Researcher: The target is a relaxase from Enterobacterales, possibly a single domain of it: MLIRVKGYNDGGKEYLEEGKKNGRDLTREELDDRVILYGDLDLTQMIYRQIPDKGQERYVSFTLSFREEYVANETLLAITQEFKDFLMYAYEEEEYNFYAEAHIPKIKFLPDQKTGKMIERKPHIHILVPRKICYPAGK

The starting nanobody, numbered sequentially rather than by an antibody scheme, is: EVQLVESGGGLVQAGESLRLSCAASGSISRATYPGWYRQPPGKQREGVAAILRDGSTYYAESVKGRFAISKANAKNTVYLQMNSLRPEDTAVYYCKVFIGPGDYWGQGTQVTVSS

Co-folded model of the target and the binder:
């Protein structure tokens, strides 16, 4: 399992729901099944959009990429919970926001748009975490 | 196991106010993100407001400053005060609670704002 981490200012919901629009012949719905593993995407967007926009990163995106062609939904849920517990070990659940969904390929193989080589598509977990921490009063 | 019932919708004129209520049949004290969503005619359902367990509130940009979410845990009820209503606020409004991996939705209440 490979983990990529990148910060963004906005656009997380649009990316997950629709993907990149330029140069794409297929929609997110045609390419993948989206399975919600934890949280609420609209809420996550509302939270990071309320951070005053000074051009900075307002949320962090994690992409958990699997080598396996198939990963059971129960396994995806368990990995997501373990990752959340690891990532947020210093916080109570009320102190952060965490959203996760899996993208499970409907289309297992696609040609690379630049080389024409067939690329095997595999499951990913996408995680969004707003860069806002809510502390209890008196902390 | 939780059932949600929205009430308080109706027809109003632009600039008027409405208060929506969402009564839960079971305890919502474990709910992480009680919230309100709406589906405008011919559009996708969108998030409107949420209130976290610690009382923090979050709003969509289009309603910030006009709408206020609140809750009364002792009554298992979530409220949405909607002020300065606009025709663009016309939608079916849904209450939602998130408990663990499961979402529980109400049936919806219609809000119609005439010019």
């Amino acid at each position: 399992m490979l983990i990529r981490v990148k910060g963004y200012n906005d656009g997380g919901k649009e990316y997950l729901e629709e993907g990149k629009k330029n140069g794409r012949d297929l929609t997110r719905e045609e390419l993948d099944d989206r399975v919600i593993l934890y949280g609420d995407l609209d809420l996550t967007q509302m939270i990071y959009r309320q951070i005053p926009d000074k051009g900075q990163e307002r949320y962090v995106s994690f992409t958990l990429s699997f080598r396996e062609e198939y990963v059971a939904n129960e396994t995806l849920l368990a990995i997501t919970q373990e990752f959340k517990d690891f990532l947020m070990y210093a916080y109570e659940e009320e102190e952060y926001n965490f959203y996760a969904e899996a993208h499970i390929p409907k289309i297992k193989f696609l040609p690379d748009q630049k080389t024409g080589k067939m690329i095997e598509r595999k499951p990913h977990i996408h995680i969004l975490v707003p860069r806002k921490i809510c502390y209890p009063a008196g902390k | 196991e939780v059932q949600l019932v929205e009430s308080g919708g109706g027809l109003v004129q632009a600039g008027e106010s409405l208060r929506l209520s969402c009564a839960a049949s079971g305890s919502i004290s474990r709910a992480t993100y009680p919230g309100w969503y709406r589906q405008p005619p011919g559009k996708q359902r969108e998030g409107v407001a949420a209130i976290l367990r610690d009382g923090s509130t979050y709003y969509a940009e289009s309603v910030k400053g006009r709408f206020a979410i609140s809750k009364a845990n002792a009554k298992n009820t979530v409220y949405l005060q909607m002020n300065s209503l606009r025709p663009e606020d016309t939608a079916v409004y849904y209450c939602k609670v998130f408990i663990g991996p499961g979402d529980y939705w109400g049936q919806g209440t219609q809000v119609t704002v005439s010019s």

Modeller: All structures and effects on binding here are a prediction model's estimates, not measurements.

Researcher: Does Arg53→Tyr with Thr57→Ser, both in the binder's CDR2, raise, lower or preserve binding?

Modeller: It lowers predicted binding. Arg53 forms a salt bridge with target Glu94, while Thr57 grazes target Gln50. The variant cannot be placed reliably, but neutral tyrosine would forfeit the charge pairing, a plausible cost. The starting design remains our reference, the best so far.

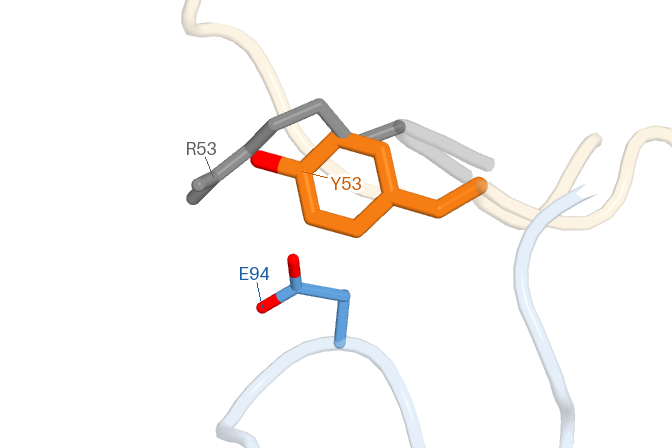
Arg53→Tyr beside target Glu94, with the old side chain gray, the new one orange and target residues blue. Each close-up shows one of several predicted models, with close polar atoms joined by dashes; some don't hold up in repeat predictions, and the text doesn't count them.

Researcher: Is binding impaired by Thr57→Gly, Tyr58→Trp and Tyr59→Arg in CDR2?

Modeller: Yes, severely, in the prediction. In the reference, Tyr58 rests against the target helix bearing Met46, Ile47 and Gln50, and Tyr59's backbone hydrogen-bonds to that glutamine. No dependable complex emerges afterwards. Tryptophan may crowd the helix, or glycine loosen the loop, but their effects cannot be separated.

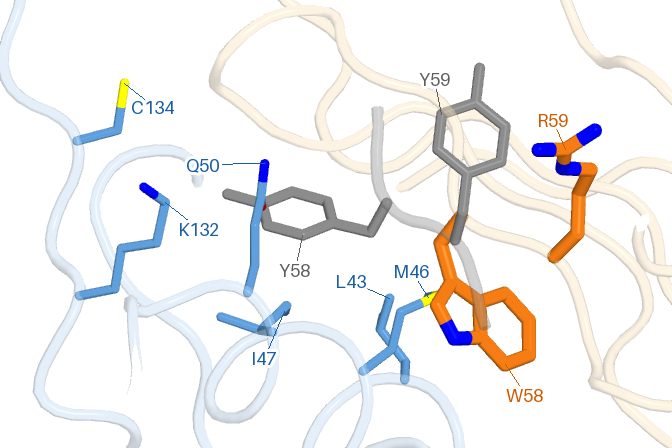
Tyr58→Trp and Tyr59→Arg with target Met46, Ile47 and Gln50.

Researcher: Does the variant with Ser56→Gly and Tyr58→Phe bind less well than the reference?

Modeller: Yes, it is predicted to bind far less well. Ser56 only brushes target Cys134, and phenylalanine keeps Tyr58's ring, yet the variant's placement becomes uncertain. The missing hydroxyl or added flexibility could be responsible.

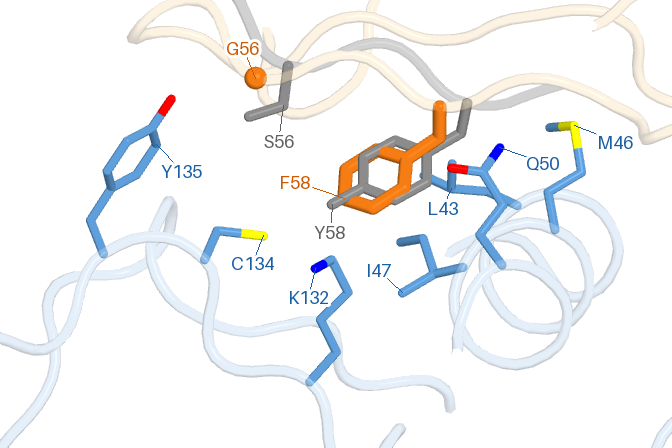
Tyr58→Phe and Ser56→Gly with target Met46, Ile47, Gln50 and Cys134.

Researcher: How does Tyr33→Ile in CDR1, together with Tyr59→Glu, look for binding?

Modeller: Poor; modelled binding deteriorates sharply. Tyr33 originally lies against target Leu43, and the new contacts are unresolved. Isoleucine may not replace the ring's broad surface, while glutamate adds negative charge toward a site already carrying acidic residues.

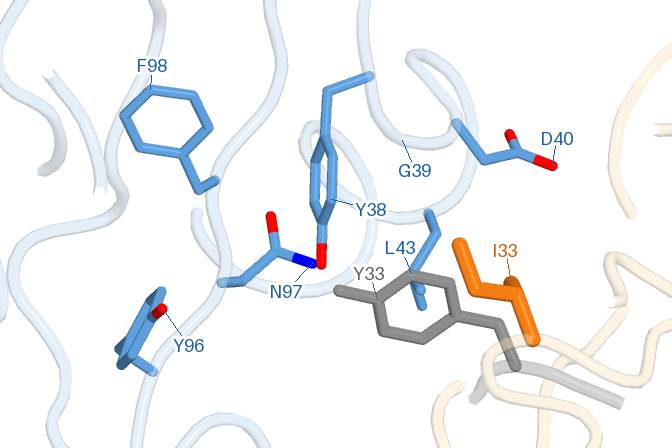
Tyr33→Ile with target Tyr38, Gly39, Asp40 and Leu43.

Researcher: Should I expect Asp54→Lys, Tyr58→Phe and Tyr59→Pro to boost binding?

Modeller: No, expect a steep decline. Asp54 only skims target Cys134, but Tyr58 and Tyr59 engage the target helix. Proline lacks a backbone NH and restricts the chain, so it might disrupt the hydrogen bond to target Gln50, though there is no trustworthy structure to confirm that.

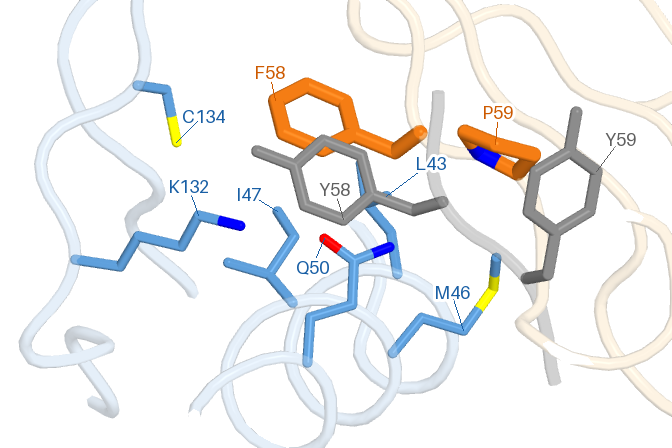
Tyr58→Phe and Tyr59→Pro with target Met46, Ile47 and Gln50.

Researcher: Do Thr32→Leu, Asp54→Asn and Phe98→Tyr, one in each CDR, raise, lower or preserve binding?

Modeller: They raise predicted binding, and all three enter the reference. Leu32 lightly reaches target Tyr38 and Glu93, where threonine had no lasting contact. Residue 54 shifts its faint contact from target Cys134 to Glu94, while residue 98 loses its hold on target Tyr38 and Gly39. Removing a negative charge near Glu94 may help, but no mutation is isolated.

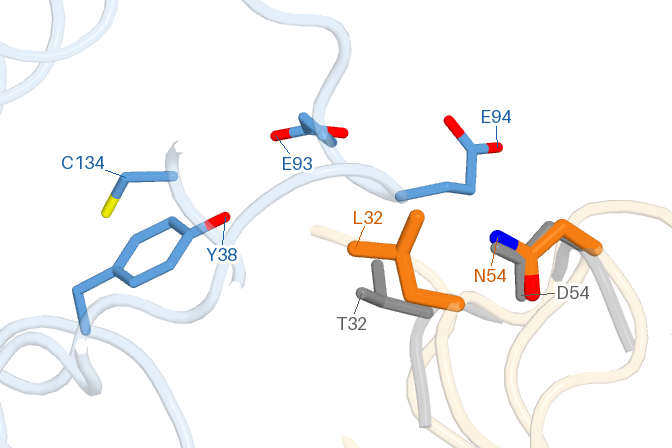
Asp54→Asn and Thr32→Leu with target Tyr38, Glu93, Glu94 and Cys134.

Researcher: Is binding impaired by Tyr33→Phe with Tyr59→His?

Modeller: Yes, computed binding is impaired. Phe33 keeps target Leu43 but exchanges Asp40 for Tyr38 and Gly39. His59 retains a glancing contact with target Met46 and adds one with Gln50, while binder Tyr58 gains target Leu43. These contacts don't readily explain the decline.

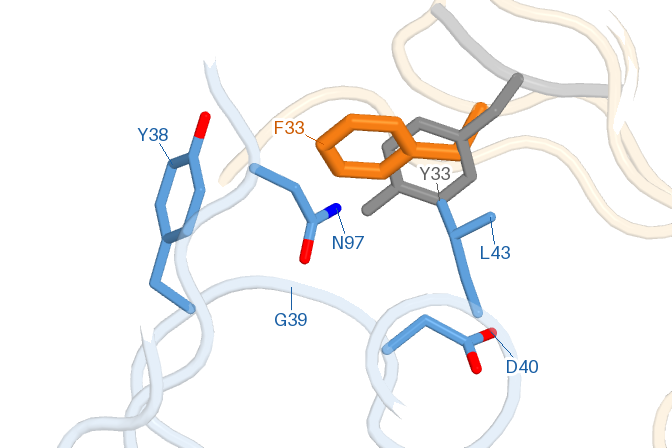
Tyr33→Phe with target Tyr38, Gly39, Asp40 and Leu43.

Researcher: Does the variant with Leu32→Val, Ala50→Leu and Tyr98→His retain less affinity than the reference?

Modeller: Yes, much less predicted affinity. Ala50 in CDR2 sits just within reach of target Leu43 and Met46, so leucine may overfill that space. Shortening Leu32 could also remove its light contacts, whereas Tyr98 has no stable ones to lose. Without a credible complex, these remain guesses.

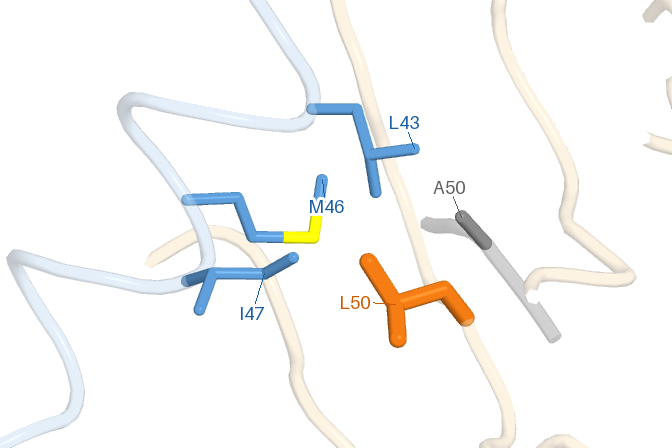
Ala50→Leu with target Leu43, Met46 and Ile47.

Researcher: Does the variant with Tyr33→Phe and Gly102→Ile bind less well than the reference?

Modeller: No, about as well in the model, and the reference stays. Phe33 keeps target Asp40 and Leu43 and adds Gly39; residue 102 in CDR3 makes no persistent contact either way. This suggests Tyr33's hydroxyl is dispensable and that His59 may have caused the earlier decline, although neither trial changes residue 33 alone.

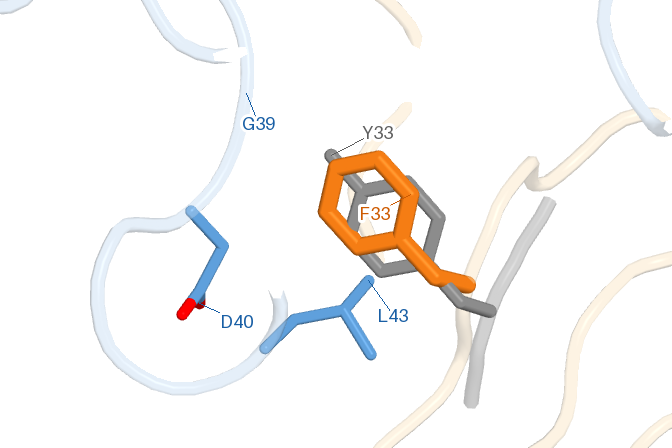
Tyr33→Phe with target Gly39, Asp40 and Leu43.

Researcher: How do Asn54→Arg, Tyr58→Phe and Lys96→His look for binding?

Modeller: Poor; predicted binding falls heavily, leaving no clear docking arrangement. Lys96 in CDR3 forms a salt bridge with target Asp40, which mostly neutral histidine is unlikely to sustain. Losing Tyr58's hydroxyl or putting bulky arginine near target Glu94 may also contribute.

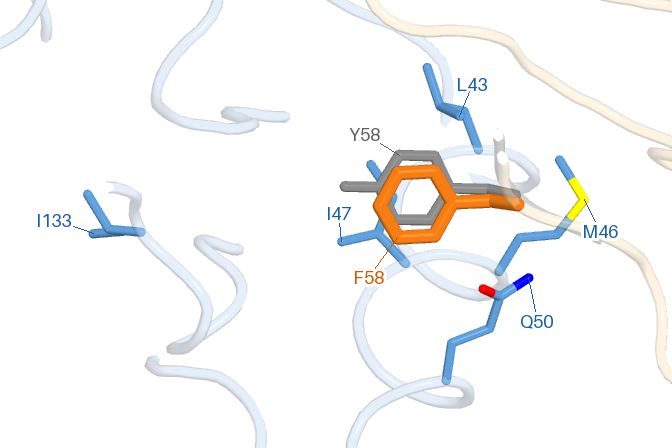
Tyr58→Phe with target Leu43, Met46, Ile47 and Gln50.

Researcher: Should I expect Thr57→Pro alone to boost binding?

Modeller: No, expect essentially no change. Both residues merely graze target Gln50, and the loop apparently tolerates proline's rigidity here. The reference keeps threonine.

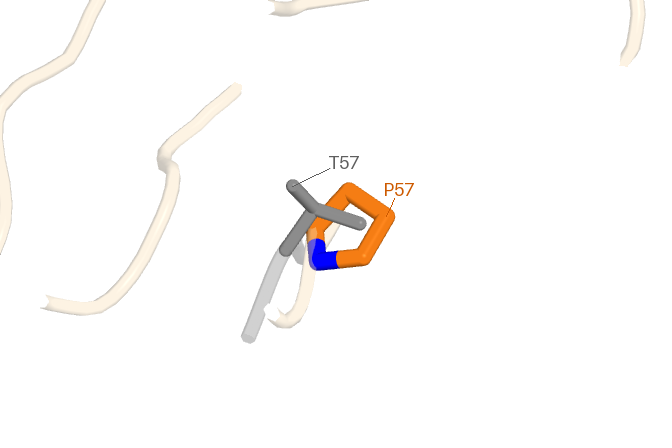
Thr57→Pro, with no target residue close enough to draw.

Researcher: Does the Tyr59→Trp variant retain less affinity than the reference?

Modeller: No, it is predicted to hold more, and becomes the reference. Tyr59 by this point only brushes target Met46. Trp59 lies against target Gln50 and restores the backbone hydrogen bond to it. The gain belongs to this single mutation, perhaps because the larger ring settles the backbone beside the helix.

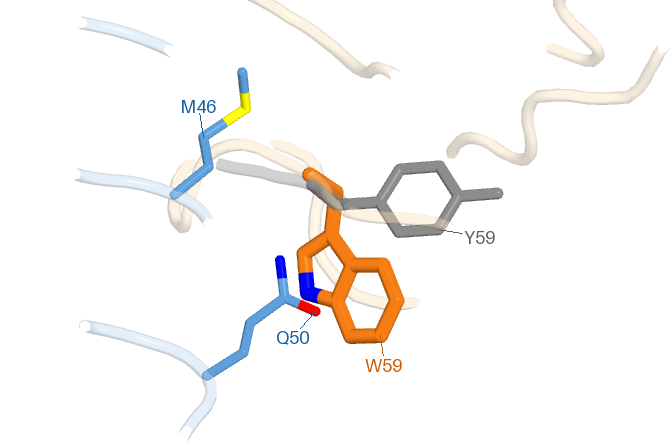
Tyr59→Trp with target Met46 and Gln50.

Researcher: Do Arg30→Thr and Pro34→Ala in CDR1 raise, lower or preserve binding?

Modeller: They raise modelled binding, and both are carried forward. Neither position steadily contacts the target before or after. Elsewhere, binder Asn54 switches a hydrogen bond from the backbone of target Glu94 to that of Tyr135, so the benefit may come indirectly through loop positioning.

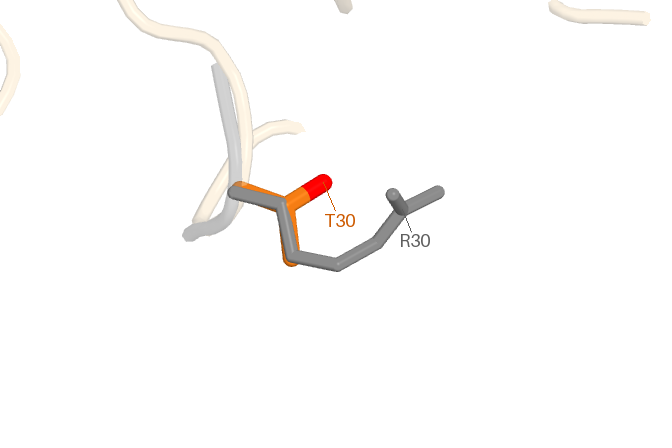
Arg30→Thr, with no target residue near enough to show.

Researcher: Is binding impaired by Arg53→Glu, Asn54→Val and Tyr58→Gly?

Modeller: Yes, the predicted loss is large, and the variant has no reliable placement. Glutamate would face target Glu94 with a like charge. Valine cannot reproduce Asn54's side-chain hydrogen bonds to the backbone of target Cys134 and Tyr135. Glycine removes the ring that meets the target's helix and Lys132. Any of these could hurt.

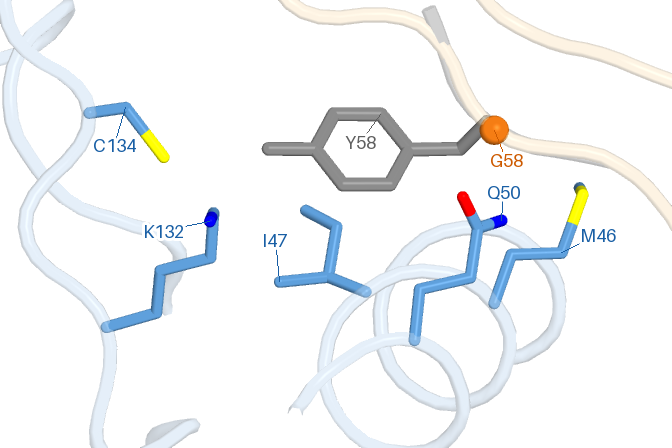
Tyr58→Gly, laid onto the reference's pose, with target Met46, Ile47, Gln50 and Lys132.

Researcher: Does the variant with Asn54→Met and Tyr58→Ile bind less well than the reference?

Modeller: Yes, far less well by prediction. Met54 contacts target Glu94 and Pro136 and keeps the backbone bond with Ala137, but loses the hydrogen bonds to Cys134 and Tyr135. Ile58 still meets the helix, gaining target Leu43 and losing Lys132. Binder Ser56 gains a hydrogen bond to target Tyr135, but binder Gly47 and Leu52 let go of target Asp42 and Leu43, respectively. Hydrophobic contact seems a poor substitute for the original fit.

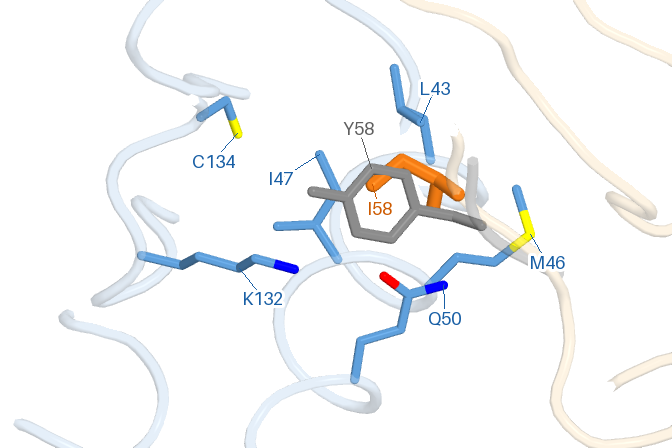
Tyr58→Ile with target Leu43, Met46, Ile47, Gln50 and Lys132.

Researcher: Which design is best overall?

Modeller: The one carrying Arg30→Thr, Thr32→Leu, Pro34→Ala, Asp54→Asn, Tyr59→Trp and Phe98→Tyr. It is predicted to bind far better than the start, with moderate confidence in its interface: EVQLVESGGGLVQAGESLRLSCAASGSISTALYAGWYRQPPGKQREGVAAILRNGSTYWAESVKGRFAISKANAKNTVYLQMNSLRPEDTAVYYCKVYIGPGDYWGQGTQVTVSS

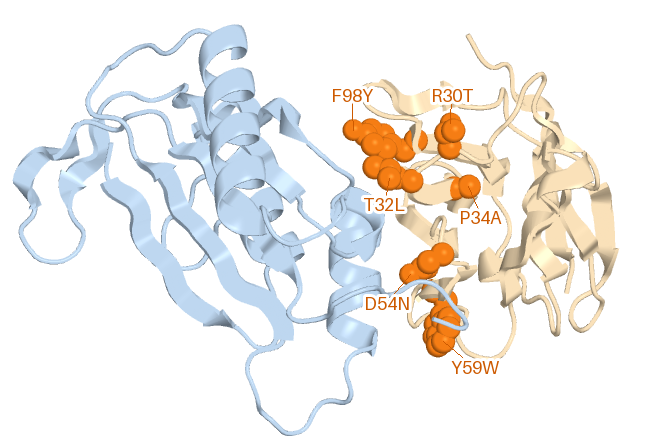
The final complex, with the target pale blue, the binder pale orange and side chains that differ from the start as orange spheres.

Researcher: What does this target want from a binder?

Modeller: The predictions favor aromatic side chains along the target helix: binder Tyr33, or possibly phenylalanine, against Leu43; Tyr58 against Met46, Ile47 and Gln50; and Trp59 against Gln50. Trp59 is the only individually isolated gain.

They also favor complementary partners for the target's acids, with binder Arg53 pairing with Glu94, and binder Lys96 and framework Tyr37 with Asp40. Binder Asn54 supplies neutral hydrogen bonding to the target loop at Cys134 and Tyr135. In the final model, Leu32 also lies against target Glu93 and Glu94, and Tyr98 against target Tyr38.

They disfavor removing the positive charges at binder positions 53 and 96, enlarging Ala50, making residue 54 hydrophobic, or replacing Tyr58, even with phenylalanine. Each of those cautions rests on trials with several mutations at once.